# Substitutions in a minibinder against the putative sugar kinase YdjH

The target is the putative sugar kinase YdjH from Planctomycetaceae.

Target sequence: MTEYRYDCLCVGIVVADHACTPITSLPAAGHLQMADRLQLSTGGCAANVAVDLAKLGLRVAIVGRVGDDVFGGFVSESLTAAGVETQYLMETPNTETSGTLIVNVAGEDRRFVHAFGANAVFDGTEVTDELLASAPILYLGGYLLMPGLTAEAVADLFRRAQAAGVKTVLDVAIAPAAELWERIAAVLPHTDLFFPNEDEARLMTGLENARDQAERFRSAGARTVVITRGETGTVLAGDGELIEGGVFPVSFVDGTGSGDAFDAGFVLGMLEGRSNAECLRLGSALGASCVRQIGATAGVFTRPELDAFLREHELPLD

Starting binder: MAFTQEEVDKNLQETKNGHRQRAFVRKLLEYYGVNPEGMSKEELDEAAEIFKELAKEGLIDVVD

Co-folded model of the target and the binder:
Amino acid sequence: MTEYRYDCLCVGIVVADHACTPITSLPAAGHLQMADRLQLSTGGCAANVAVDLAKLGLRVAIVGRVGDDVFGGFVSESLTAAGVETQYLMETPNTETSGTLIVNVAGEDRRFVHAFGANAVFDGTEVTDELLASAPILYLGGYLLMPGLTAEAVADLFRRAQAAGVKTVLDVAIAPAAELWERIAAVLPHTDLFFPNEDEARLMTGLENARDQAERFRSAGARTVVITRGETGTVLAGDGELIEGGVFPVSFVDGTGSGDAFDAGFVLGMLEGRSNAECLRLGSALGASCVRQIGATAGVFTRPELDAFLREHELPLD
Amino acid sequence: MAFTQEEVDKNLQETKNGHRQRAFVRKLLEYYGVNPEGMSKEELDEAAEIFKELAKEGLIDVVD
């Protein structure tokens, strides 16, 4: 029987997000627009999933890069305070922490200005064989948004993880780039679980239908694929299994981080040995909890809250 | 307040996270009666190297 130091390694992008509260309109060039607040928070898929898993009471380590700047200090302290193990969050000398300016305009989708910063230095070598031996699950978040992380490096990492008995979980973040299919197809043969949203899947596959998208990823080698579709639900395709999941109705406030919360809830189910249908239920509940409040992780259920919610609510499944 | 050997190993010697290491070095300085307020990153990194040498020699106070 293997005893692990961590329940999950969260690997990938870590970001300092700087957002305004909703403003009435974008300012014209040369003009000033007032917001009630400018807010600094930690972001990035790997960081958000790590915080969400820690809120569920799980032992989680983050493996990623921050700069040697004040924002690297902020991110490190925030993740540590959330209960995430940060000893593998590498300070990258003479480099800025990755940052996103987030502009919230009332009644419009958010606008983003992103700088890669230290995430551009991440190349996969940060995940040692010792680390792979420390957890049963490796979550890689932000693939395709880390220019130094090649498809070959991820394929090698995932092969080494699987050889060590570690389940490989993949999520992406897509910058404008060519060769999306080639870069994803190279890693899917070594991927146990793949979590694209519908828009990402469309960009990678060119397909509009979520069932077709999931089947395309499975035929390329992913063992289980879950296409998330926001308020339309999910499509899961596994070995001999196709499930269409619904949604939990909640009051929507802020969608930031809801996909990451879904991933965390699904991973919880995997750690507990639950069926794919039950993992969808857990992921959907965590995702729904996230959208109820502003912020990528603030509204996400703790374990007692999750259990209480699921006693009173059912997820439609087909 | 003294630290466990595990805390010293993890936060001072093993960590790849310089931000975390410097935070721990501030605690070590306070424990040994040195006020870390106003110390630069470079000064804290120098102190970290000194504390690493002391740790190798068994000279940092620890608890079980």

Every structure and binding outcome described here is a computed prediction, not a measurement.

Candidate 1. His19→Gln replaces a binder helix 2 residue that hydrogen-bonds to the target backbone at Gly67 and Gly73 and lies against Asp68, Gly72 and Glu91. Predicted binding worsens, so the starting design remains the incumbent. The variant cannot be placed reliably, perhaps because this glycine-rich surface suits a flat ring better than a flexible amide.

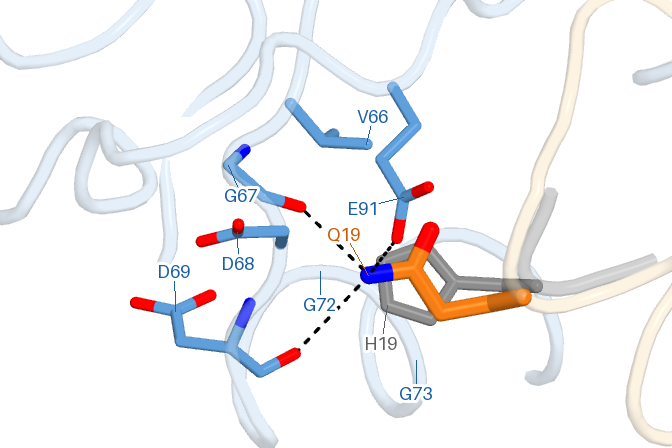
His19→Gln, old side chain gray and new orange, with target residues including Gly67, Gly73 and Glu91 in blue. Only one of the repeated predictions is pictured each time, with dashes for its possible hydrogen bonds; a bond that most other predictions lack is treated as absent in the text.

Candidate 2. Arg20→Gln/Val63→Glu alters helix 2 and a loop residue without steady target contact. Arg20 forms a salt bridge with target Glu85, hydrogen-bonds to Thr86 and touches Gln87. This form is predicted to perform far better than the incumbent, and both substitutions carry forward. Gln20 hydrogen-bonds to Glu85 and Thr86 and still touches Gln87; binder Lys10 settles against Glu85, and binder Asn17 gains a hydrogen bond to Thr86. The shorter amide may let its neighbors fit more closely, though neither substitution is tested alone.

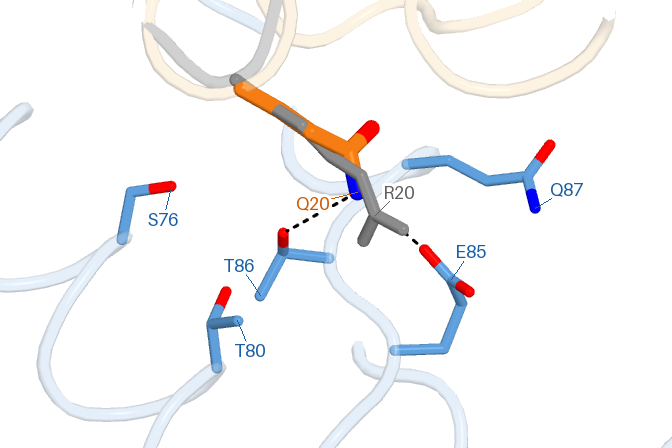
Arg20→Gln with target Glu85, Thr86 and Gln87.

Candidate 3. Asn35→Asp adds negative charge to a binder loop position with no lasting target contact. What it does is leave predicted binding as it was, and it is not kept. Aspartate likewise finds no partner on the target.

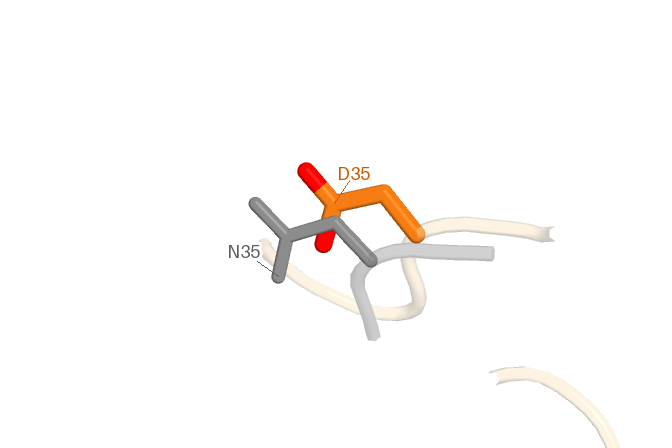
Asn35→Asp, with no target residue close enough to draw.

Candidate 4. Asp45→Asn neutralizes a binder helix 3 residue outside the interface. The short version: no expected change, and the incumbent stays. Asn45 remains unengaged, while binder Lys41 gains a hydrogen bond to the target's Asp68 backbone without evident benefit.

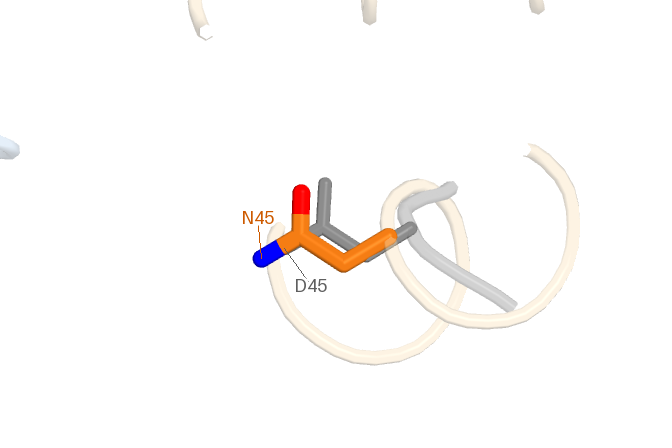
Asp45→Asn, with no target residue in drawing range.

Candidate 5. Glu14→Ile/Lys41→Met makes two binder positions hydrophobic. Glu14 in helix 1 grazes target Gln87, and Lys41 in helix 3 brushes target Asp68 and Glu91. The variant shows essentially unchanged predicted binding and is set aside. Ile14 still only grazes Gln87 and Met41 rests against target Asp69, suggesting that both positions are peripheral.

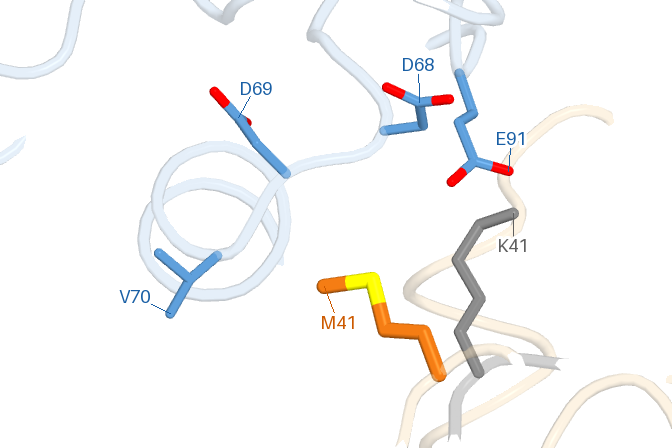
Lys41→Met with target Asp68, Asp69, Val70 and Glu91.

Candidate 6. Gln13→Phe puts an aromatic ring at a binder helix 1 position lacking steady target contact. Predicted binding improves, and this becomes the incumbent. Phe13 does not engage the target either, so the contacts leave the gain unexplained.

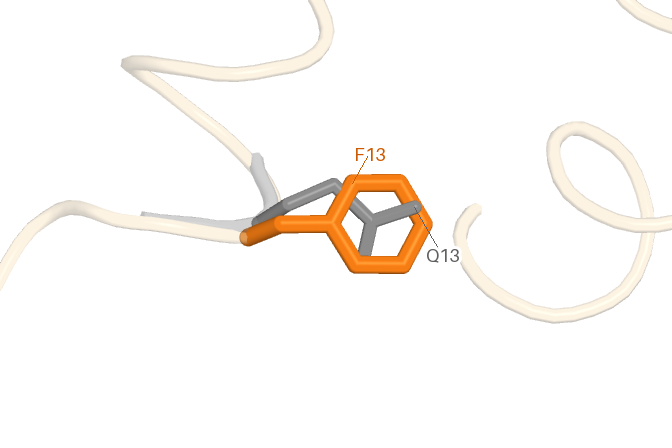
Gln13→Phe, with no target residue near enough to show.

Candidate 7. Arg22→Leu replaces the binder helix 2 residue that forms a salt bridge with target Glu91. This form is predicted to perform worse than the incumbent and is dropped. Leu22 makes no lasting contact, binder Asn17 trades a hydrogen bond to target Thr86 for one to the Leu89 backbone, and binder His19 leaves target Ser76. The lost charge pair is the likely cause.

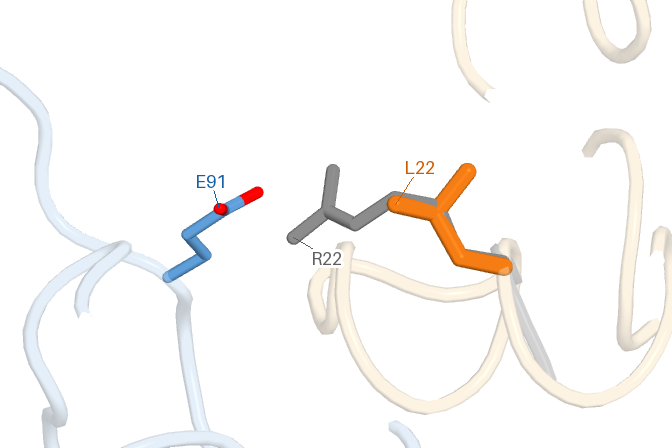
Arg22→Leu with target Glu91.

Candidate 8. Asn17→Ala trims a binder loop residue that hydrogen-bonds to target Ser76 and Thr86, including the latter's backbone, and nestles against Gln87 and Leu89. The effect is a sharp reduction in predicted binding, and the incumbent stands. Ala17 holds only Gln87, through packing and a backbone hydrogen bond, while binder Lys10, Lys16 and His19 each lose contacts. The amide probably anchors this whole stretch.

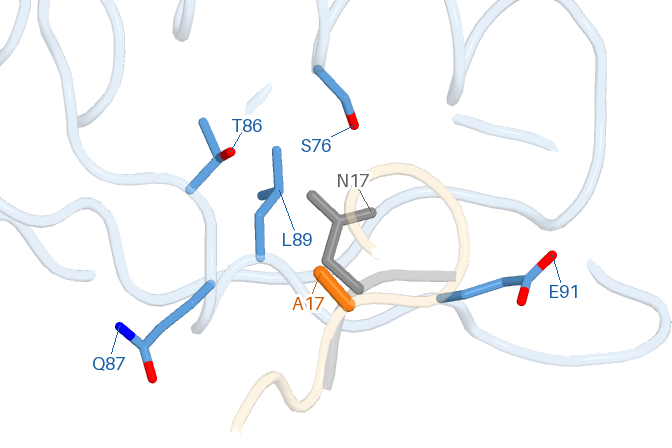
Asn17→Ala with target Ser76, Thr86, Gln87 and Leu89.

Candidate 9. Glu14→Thr shortens and neutralizes the binder residue that skims target Gln87. In short, predicted binding is about the same, and the substitution is not adopted. Threonine makes equally faint contact, again suggesting that this charge matters little.

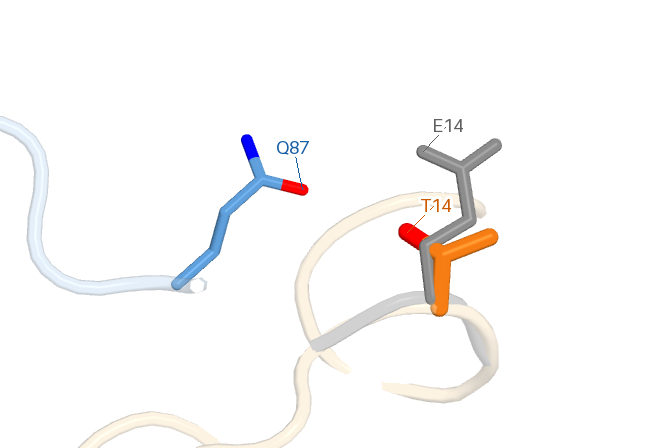
Glu14→Thr with target Gln87.

Candidate 10. Glu6→Arg/Arg22→Ser reverses a binder helix 1 charge outside the interface and replaces the partner of target Glu91. The variant shows reduced predicted binding and is dropped. Neither new residue engages the target, and binder Asn17 and His19 loosen as in candidate 7. Binder Lys41 now pairs with Glu91, apparently without compensating. Losing Arg22 could explain the result, though Arg6 is not tested alone.

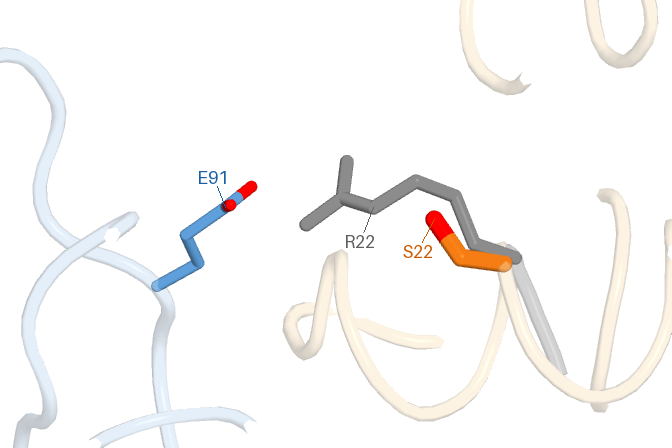
Arg22→Ser with target Glu91.

Candidate 11. Asn17→Val puts a branched hydrophobic group where the binder hydrogen-bonds to target Ser76 and Thr86. Predicted binding worsens greatly, so asparagine stays. No dependable bound arrangement emerges, plausibly because valine, though similar in size, has no side-chain donor or acceptor.

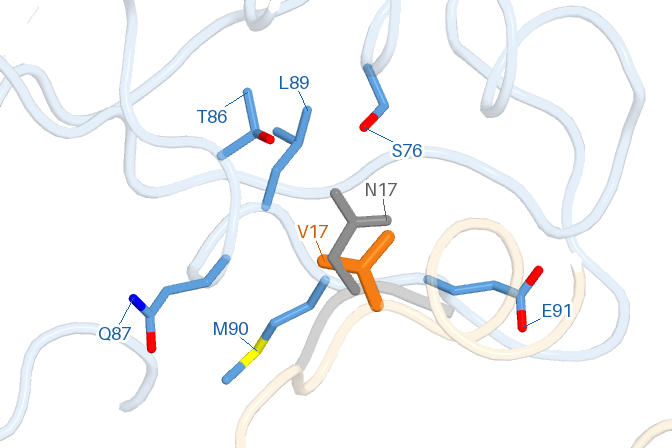
Asn17→Val with target Ser76, Thr86, Gln87 and Leu89.

Candidate 12. Lys10→Phe/Arg22→Ser replaces the binder's salt-bridge partners for target Glu85 and Glu91, respectively; Lys10, in helix 1, also lies along target Gln87. This form is predicted to perform far worse than the incumbent and is discarded. Its position on the target is uncertain. Removing both charge pairs may explain a steeper decline than in candidate 10.

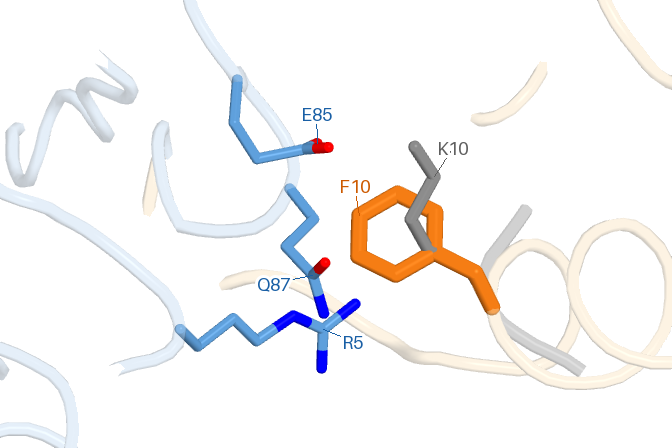
Lys10→Phe, overlaid on the earlier design's pose, with target Arg5, Glu85 and Gln87.

Candidate 13. Asn17→His offers a polar ring in place of the binder amide bonded to target Ser76 and Thr86. What this does is cut predicted binding severely, leaving the incumbent in place. The model settles on no reliable complex. Histidine can form hydrogen bonds, but probably has the wrong size and geometry for these partners.

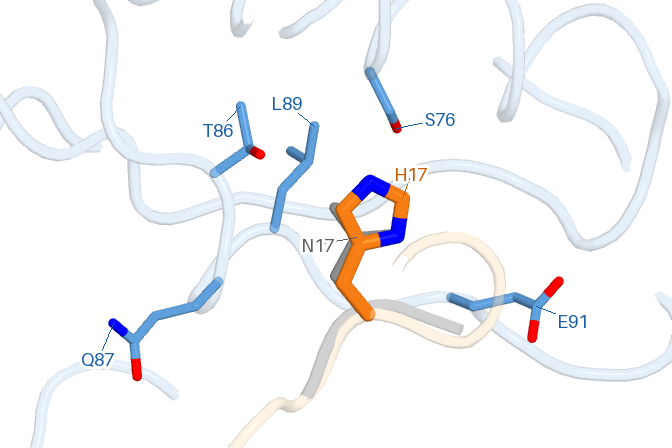
Asn17→His with target Ser76, Thr86, Gln87 and Leu89.

Candidate 14. Lys16→Gln/His19→Trp changes a binder loop residue whose backbone bonds to those of target Gln87 and Glu91, and enlarges the ring lying over target Gly72 and Gly73. The short version: little expected change, and neither is kept. Gln16 retains the Gln87 bond, loses the Glu91 bond and touches target Met90. Trp19 still hydrogen-bonds to target Gly67, though not Gly73, and extends its packing to Asp69. Alongside candidate 1, this suggests that a ring matters here.

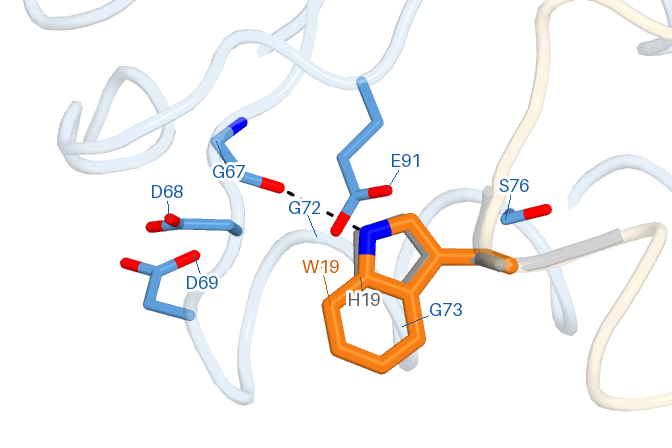
His19→Trp with target Gly67, Asp69, Gly72 and Gly73.

Candidate 15. Lys10→Asn/Thr15→Asn replaces the binder lysine paired with target Glu85 and a loop threonine resting on target Gln87. The variant shows greatly reduced predicted binding and is dropped. Asn10 hydrogen-bonds to target Arg5 instead, while Asn15 still touches Gln87. Binder Asn17 gives up a bond to target Thr86 for the Gln87 and Leu89 backbones, and binder His19 leaves target Ser76. The missing salt bridge is a plausible cause, but the two substitutions cannot be separated.

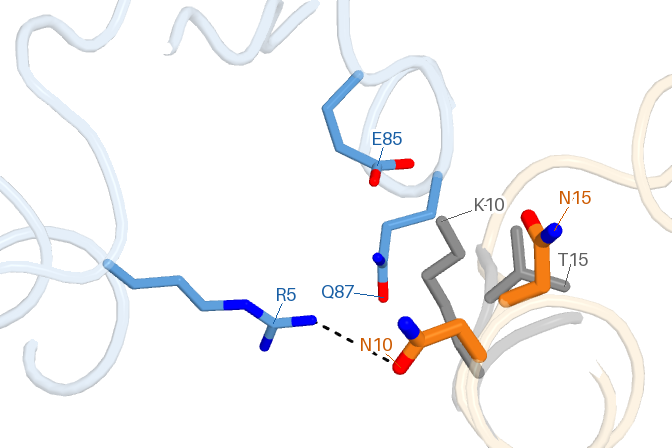
Lys10→Asn/Thr15→Asn with target Arg5, Glu85 and Gln87.

Candidate 16. Lys16→Met/Asn17→Leu makes adjacent binder loop residues hydrophobic: the first bonds through its backbone to target Gln87 and Glu91, the second through its amide to Ser76 and Thr86. Predicted binding falls steeply, and the incumbent remains. No trustworthy placement emerges. The other position 17 variants suggest that losing asparagine is sufficient, although Met16 may contribute.

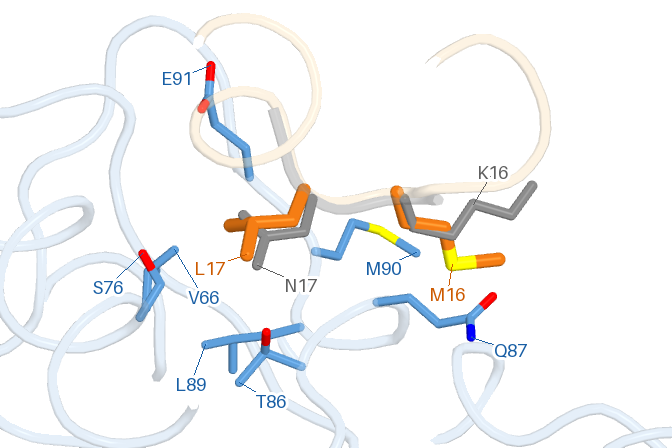
Lys16→Met/Asn17→Leu with target Ser76, Thr86, Gln87 and Glu91.

Candidate 17. Lys16→Gln/Arg22→Gln neutralizes the binder's backbone-bonded loop lysine and the arginine paired with target Glu91. This form is predicted to perform worse than the incumbent and is not kept. Gln16 preserves its backbone bonds and touches target Met90, but Gln22 has no steady partner, and binder Asn17 loses a bond to target Thr86 and its packing against Gln87. As in candidate 7, the lost salt bridge probably matters most.

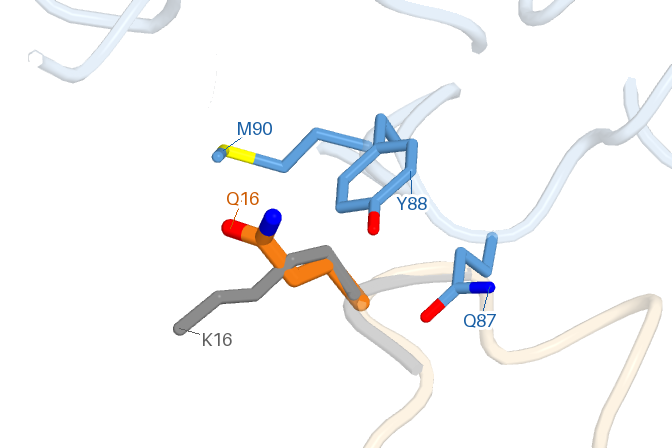
Lys16→Gln with target Gln87, Tyr88 and Met90.

The best design overall is candidate 6, carrying Gln13→Phe/Arg20→Gln/Val63→Glu. It is predicted to bind far better than the starting design, with a confidently modelled interface.

Final binder: MAFTQEEVDKNLFETKNGHQQRAFVRKLLEYYGVNPEGMSKEELDEAAEIFKELAKEGLIDVED

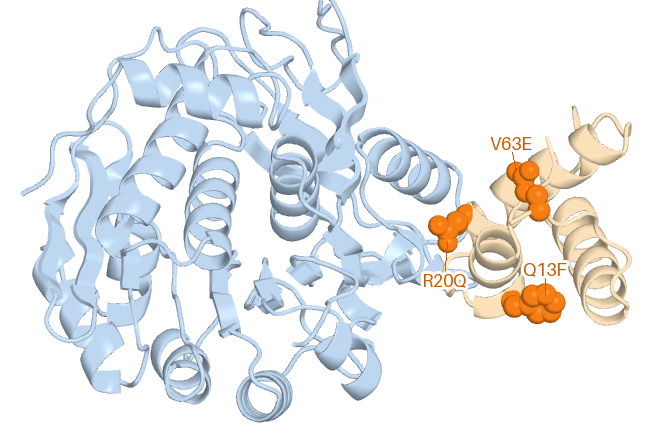
The final complex, with the target pale blue, the binder pale orange and side chains that differ from the start as orange spheres.

The predictions favor a largely polar interface centered on binder Asn17, whose amide bonds to target Ser76 and Thr86. Beside it, binder Thr15 rests on target Gln87, and position 16 works mainly through its backbone. Binder position 19 appears to need a ring able to donate a hydrogen bond, histidine or tryptophan, against the target's glycines. Gln20, introduced together with Glu63, is favored facing target Glu85 and Thr86, while binder Phe13 helps for reasons the contacts do not reveal.

The predictions also favor positive charges at binder positions 10 and 22, opposite target Glu85 and Glu91, though the evidence for Lys10 comes only from paired substitutions. The changes tried at binder positions 14, 35, 41 and 45 make little difference. What the predictions disfavor is removing either positive charge, putting glutamine at position 19 and, above all, replacing Asn17.